Scientist: The target is a thioredoxin family protein from Euryarchaeota, or possibly one domain of it.

Target sequence: MAIKVINFYQEGCMGCEEQAPILHEVEQNLGITIEEIDAVKNPHYIKEYNLRVTPTTLVIEDDRVRERMEGLVHREDLETAIRRHLPRPLPG

Starting minibinder: SDEDEDLEELEEMLRRFQDALEDLDEDEIPEKHREKYYEAIRRLRERLRRLRRGGRDEDEIEDLFFIINFYYNMVREARRRGGRLAYLLLRRR

Co-folded model of the target and the binder:
């Protein structure tokens, strides 16, 4: 059971510039990798995920979108959304 | 032909994108971001020009429809929010 977290961005996007350092904090805090994809250079994703704006962050589990966060997302909200889909740590 | 009509529609969509961008003032979009969108317009025009000169490429035509519409929606969002999109997004819950 593995999740994938993808942030879609584009050049010139004001919110994307501010989202990037937040993504890096979340990666460090949760010990995960967030994939960053340029939506304009990969337009098949615009169609596939019905992307409407950037930044857009998706949490994907079992090839299904579990979270869709459009626009700039505060660190705590992003961590909370991702943590809902992370496996629980085993005792011991 | 249907492909010629598609190219004409893409050119019209690109013109609408550029007109919308030009209607934004400095409070709605900072100049450095406006310059990036003008760079995007130049690259999109060159891609359209290559389509017109070269063989028809349905995948490229479809890609351009999605890309130009995506840019247009971003510019419209900036106008709707008064050009402070990044600032407004920082204040959301």
């Amino acid at each position: 059971m593995a999740i994938k977290v993808i942030n879609f961005y584009q050049e010139g996007c004001m919110g994307c510039e501010e989202q990037a350092p937040i993504l890096h904090e979340v990666e460090q805090n949760l010990g995960i990798t967030i994939e960053e994809i340029d939506a304009v250079k990969n337009p098949h994703y615009i169609k596939e995920y019905n992307l409407r704006v950037t930044p857009t962050t998706l949490v994907i589990e079992d090839d299904r979108v579990r979270e869709r966060m459009e626009g700039l997302v505060h660190r705590e909200d992003l961590e909370t959304a991702i943590r809902r889909h992370l496996p629980r740590p085993l005792p011991g | 032909s249907d492909e010629d009509e598609d190219l004409e529609e893409l050119e019209e969509m690109l013109r609408r994108f550029q007109d919308a961008l030009e209607d934004l003032d400095e409070d709605e979009i900072p100049e450095k971001h406006r310059e990036k969108y003008y760079e995007a317009i130049r690259r999109l025009r060159e891609r359209l020009r290559r389509l017109r000169r070269g063989g028809r490429d349905e995948d490229e035509i479809e890609d351009l429809f999605f890309i130009i519409n995506f840019y247009y929606n971003m510019v419209r969002e900036a106008r709707r929010r008064g050009g402070r999109l990044a600032y407004l997004l920082l204040r959301r819950r």

Colleague: The structures and binding effects here are all computed, so they are presumably sensible estimates, but none is a measurement.

Scientist: What happens with K to L at position 36, in the binder's second helix, plus I to K at position 67, in its third?

Colleague: Predicted affinity falls sharply. In the starting design, our template, K36 rests on the target's G12 and I67 on its V40 and P43. The mutant has no reliable placement. A charge may suit that hydrophobic patch poorly, but either substitution could be responsible.

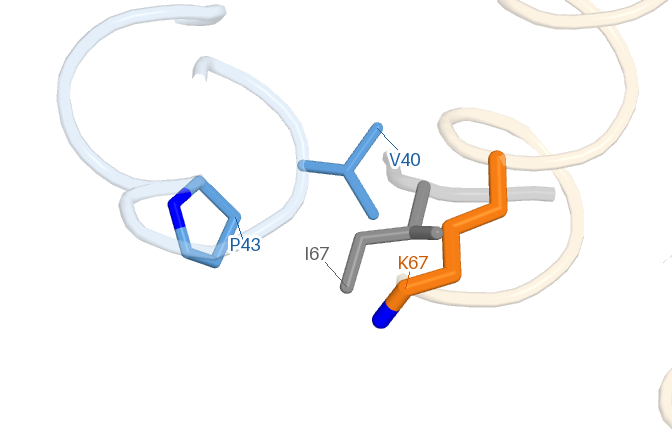
I to K at position 67 beside target V40 and P43, with the old side chain gray, the new one orange and target residues blue. These views use one predicted model apiece and draw its polar contacts as dashes; a bond that most other predictions lack is treated as absent in the text.

Scientist: And H to K at position 33, in the second helix?

Colleague: The modelled interaction gets much weaker. H33 hydrogen-bonds to the backbone of target G12 and lies against G12 and M14. With lysine, the docking becomes uncertain. A long, flexible chain probably cannot reproduce that close polar fit.

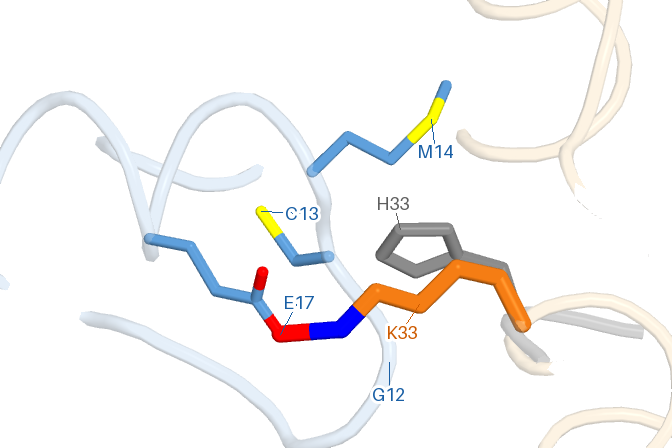
H to K at position 33, near target G12, M14 and E17.

Scientist: How about F to Y at position 66 with Y to T at position 71, both in the third helix?

Colleague: Predicted affinity holds about level, so the template stays. Y66 covers target I46 and K47 as phenylalanine did. The smaller T71 only grazes target Q10 and V40, where tyrosine leaned on V40. Together, the substitutions seem tolerable.

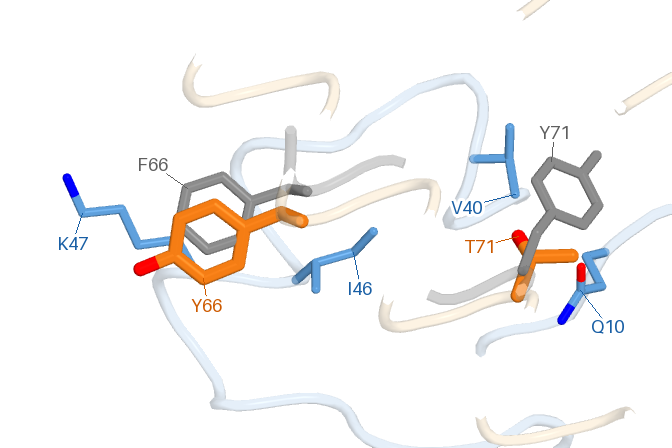
F to Y at position 66 and Y to T at position 71, with target Q10, V40, I46 and K47.

Scientist: Further along that helix, what does M to N at position 74 do?

Colleague: Predicted affinity rises, and this mutant becomes the template. Methionine simply sat against target Q10 and V53. Asparagine keeps those contacts and hydrogen-bonds to T54, including its backbone. Binder Y37 and N73 also gain hydrogen bonds, to target Q10 and the R52 backbone respectively. The amide seems to satisfy polar groups that methionine could not.

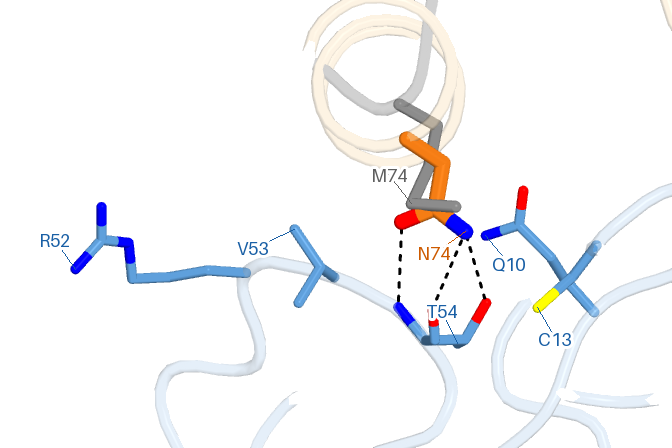
M to N at position 74, with target Q10, V53 and T54.

Scientist: What about H to F at position 33?

Colleague: There is a large fall in predicted affinity. In this template, H33 hydrogen-bonds to both the target's G12 backbone and E17. Phenylalanine touches G12, C13, M14 and E17, but its ring can form neither bond, suggesting that packing alone is insufficient here.

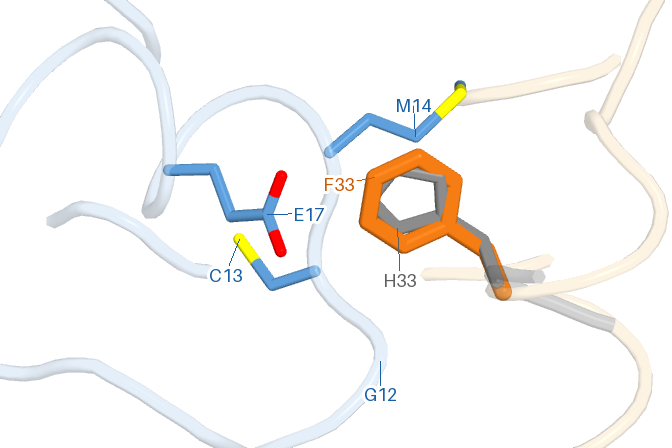
H to F at position 33, against target G12, C13, M14 and E17.

Scientist: Next door, K to M at position 32?

Colleague: That makes the modelled interaction far weaker. K32 forms a salt bridge with target E17, while uncharged methionine finds no lasting partner. The charge is probably what counts.

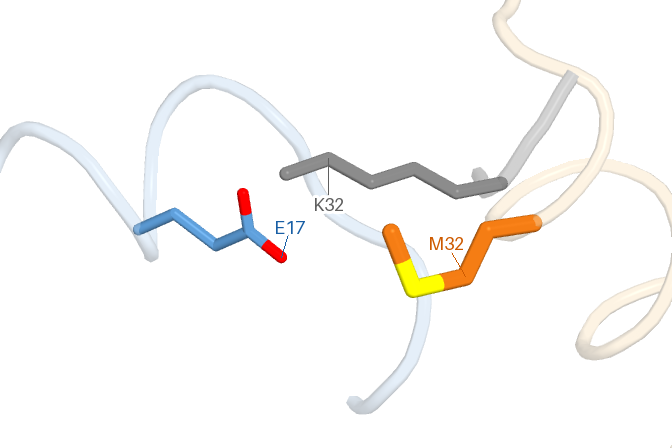
K to M at position 32, opposite target E17.

Scientist: And E to K at position 62, in the third helix?

Colleague: Predicted affinity falls steeply. E62 pairs with target K47. Reversing the charge removes that salt bridge, leaves no stable contact, and may add repulsion.

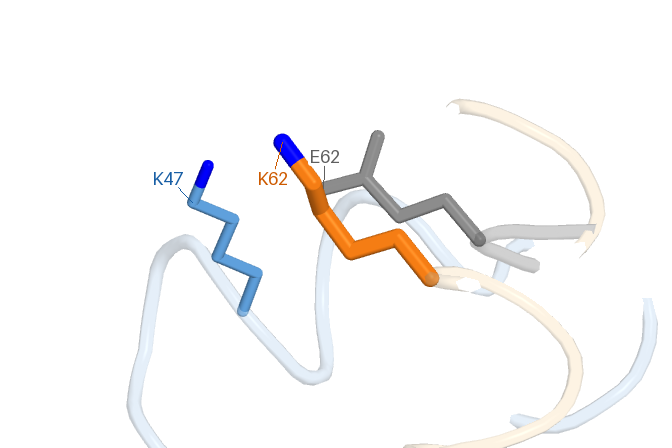
E to K at position 62, opposite target K47.

Scientist: Suppose we combine H to N at position 33 with F to E at position 66.

Colleague: The modelled interaction gets stronger, and both substitutions enter the template. N33 preserves histidine's hydrogen bonds to the target's G12 backbone and E17. E66 merely brushes target I46, where phenylalanine covered I46 and K47, and binder I29 now reaches target M14. An acid near K47 could be favorable, but neither substitution can be credited separately.

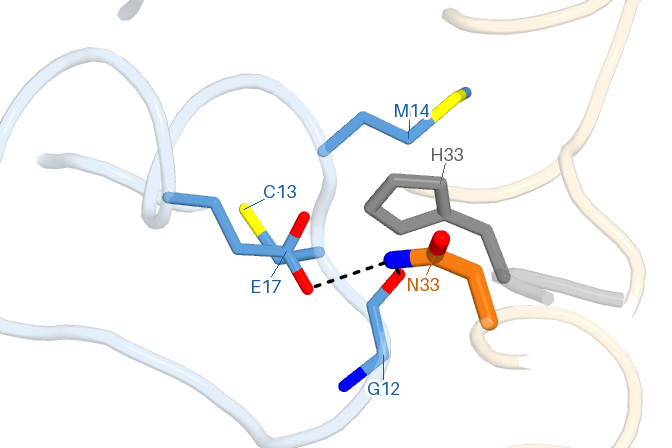
H to N at position 33, with target G12, M14 and E17.

Scientist: What comes of N to S at position 74?

Colleague: A much weaker modelled interaction. Serine hydrogen-bonds to target Q10 but gives up asparagine's bonds to T54 and its contact with V53. Binder N73 also loses its bond to the target's R52 backbone. Serine is polar, but apparently too short.

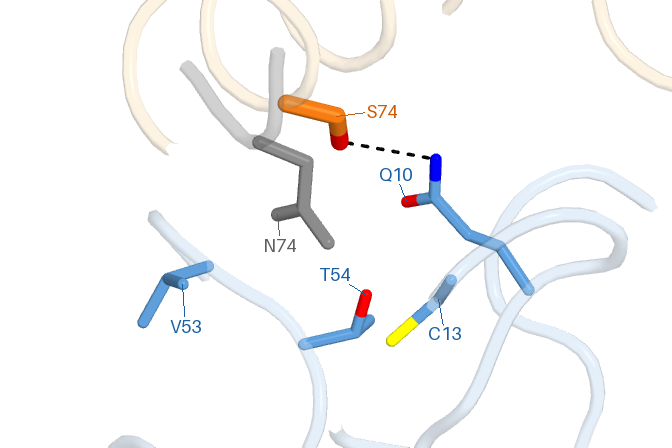
N to S at position 74, near target Q10, V53 and T54.

Scientist: Take P to V at position 30, in the loop before the second helix, with D to V at position 63, in the third.

Colleague: Predicted affinity hardly moves, so neither is kept. V30 meets target M14 as proline did, and V63 settles against target P43, which aspartate only skimmed. Binder R43 gains a salt bridge to target E11, yet these additions bring no evident benefit.

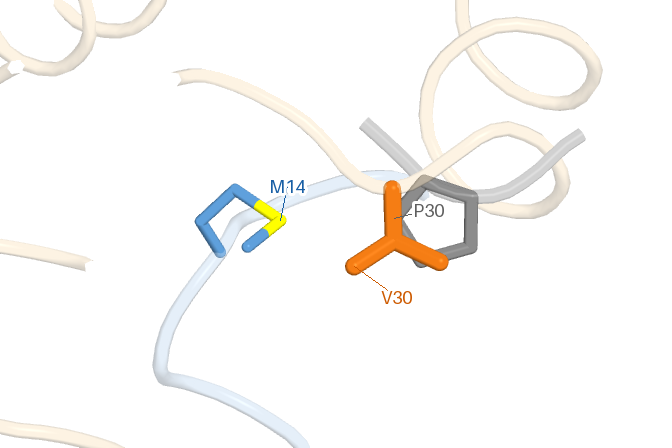
P to V at position 30, beside target M14.

Scientist: How does Y to S at position 37, in the second helix, fare?

Colleague: Predicted affinity falls a long way. Y37 hydrogen-bonds to target Q10 and lies over G12, whereas serine scarcely reaches G12. Binder N33 and N73 also lose their bonds to target E17 and R52, despite new contacts elsewhere. The ring may both position its hydroxyl and steady the surrounding interface.

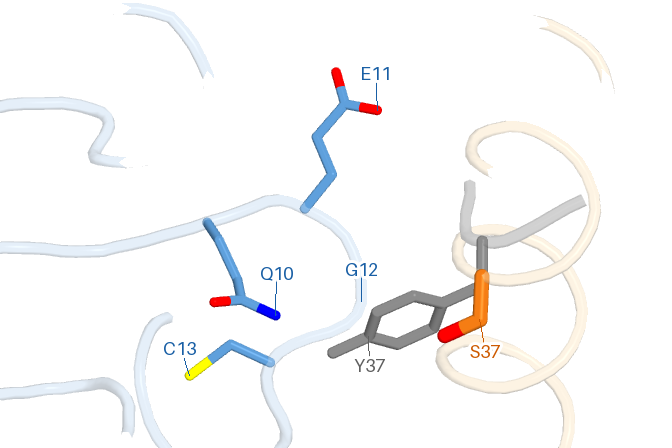
Y to S at position 37, near target Q10 and G12.

Scientist: And Y to Q at position 37, together with E to F at position 77 in the third helix?

Colleague: The modelled interaction gets considerably weaker. Q37 lacks the bond to target Q10 and only lightly touches E11, G12 and C13. F77 sits on target V53, which glutamate hardly reached. Losing tyrosine is a plausible cause, given the serine mutant, though F77 could contribute.

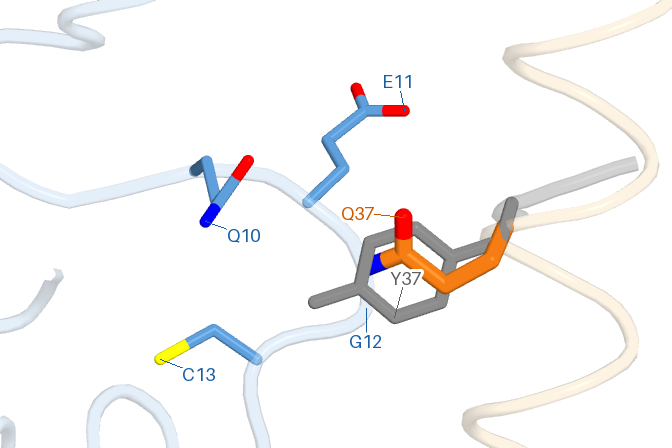
Y to Q at position 37, with target Q10, E11, G12 and C13.

Scientist: What of F to Y at position 70, in the third helix?

Colleague: Predicted affinity falls heavily. F70 nestles among target A39, V40, I46, L51, R52, V53 and T54. Tyrosine retains most of these neighbors, but the binder shifts, Y70 loses contact with T54, and N74 loses a hydrogen bond to it. This largely hydrophobic pocket may have no room for the hydroxyl.

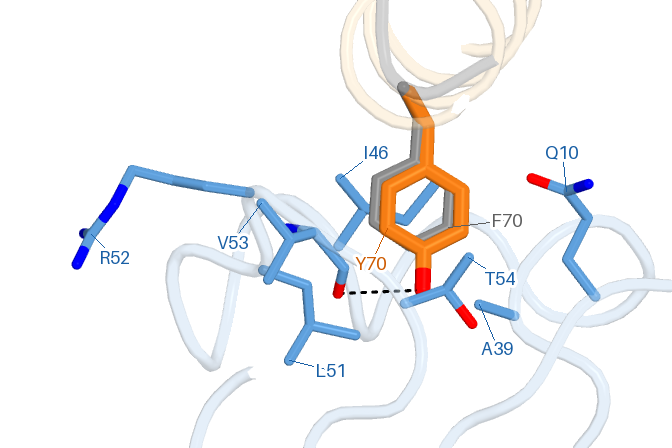
F to Y at position 70, among target A39, I46, L51, R52, V53 and T54.

Scientist: At the binder's C-terminus, R to Q at position 93?

Colleague: The modelled interaction is essentially unchanged, and the template stands. Neither residue holds a steady contact with the target. Binder Y87 comes to rest on target H74, to no apparent advantage.

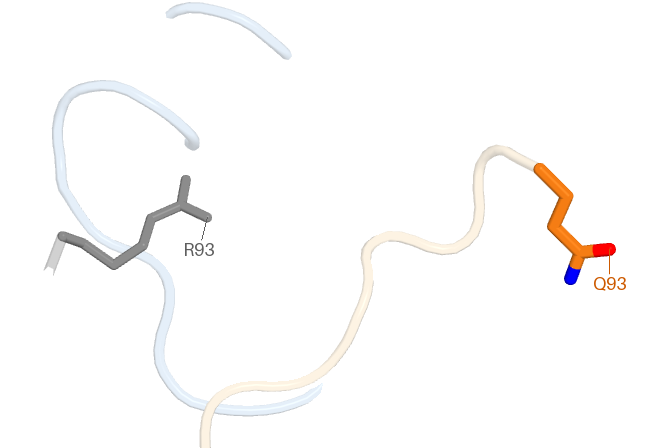
R to Q at position 93, with the old binder overlaid on the new pose and no target residue near enough to draw.

Scientist: And L to M at position 90, late in the third helix?

Colleague: Predicted affinity stays about the same, so leucine remains. L90 had no consistent target partner. M90 hydrogen-bonds through its backbone to target H74, but this peripheral contact seems to add little.

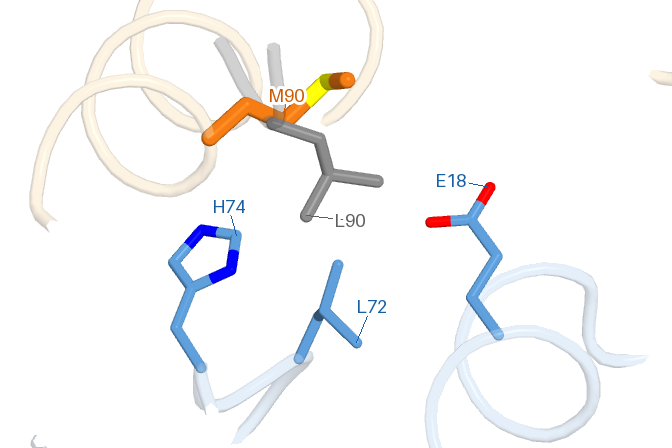
L to M at position 90, near target E18, L72 and H74.

Scientist: What does F to L at position 70 give?

Colleague: A rise in predicted affinity, making this the template. Leucine lets go of target A39 and V40 but keeps I46, L51, R52, V53 and T54. Binder E66 now packs against target K47, and N73 against R52. A smaller hydrophobic side chain may let the helix seat better, which would also fit the tyrosine result.

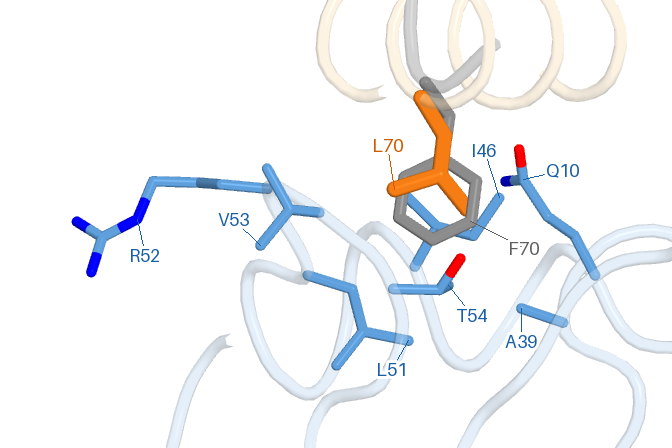
F to L at position 70, among target I46, L51, R52, V53 and T54.

Scientist: And I to L at position 29, in the loop?

Colleague: The modelled interaction is about as strong as before, so isoleucine stays. Both isomers lie against target M14, which seems to accept either shape.

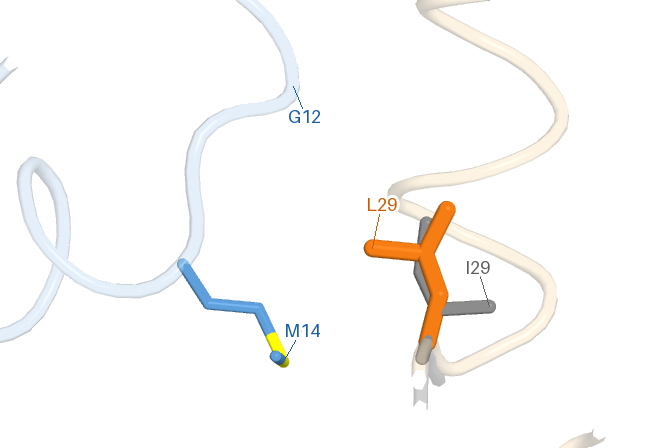
I to L at position 29, near target G12 and M14.

Scientist: Which design comes out best overall?

Colleague: The template carrying N33, E66, L70 and N74. Its predicted affinity is far above the starting design's, and its interface is modelled with confidence.

Final sequence: SDEDEDLEELEEMLRRFQDALEDLDEDEIPEKNREKYYEAIRRLRERLRRLRRGGRDEDEIEDLFEIINLYYNNVREARRRGGRLAYLLLRRR

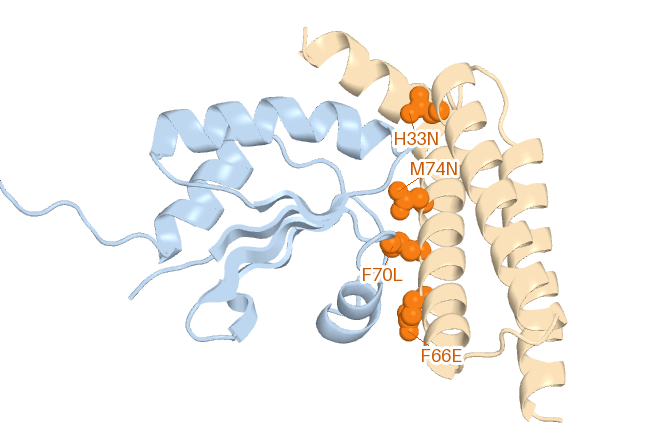
The final complex, with the target pale blue, the binder pale orange and side chains that differ from the start as orange spheres.

Scientist: So what does this target want from a binder?

Colleague: The predictions favor a compact hydrophobic residue at binder position 70, in the pocket around target I46, L51 and V53, with N74 alongside to hydrogen-bond to target T54 and Q10. On the second helix, they favor tyrosine at 37 to reach target Q10, and asparagine or histidine at 33 to bond with the target's G12 backbone and E17. Two salt bridges flank the site, binder K32 to target E17 and binder E62 to target K47. Keeping binder I67 hydrophobic against target V40 and P43 looks prudent, though it changes only in a pair.

Binder positions 29, 30, 63, 66, 71, 90 and 93 appear more forgiving. The predictions argue against breaking either salt bridge, putting lysine or phenylalanine at 33, shrinking 37 or 74 to serine, and adding a hydroxyl to the ring at 70.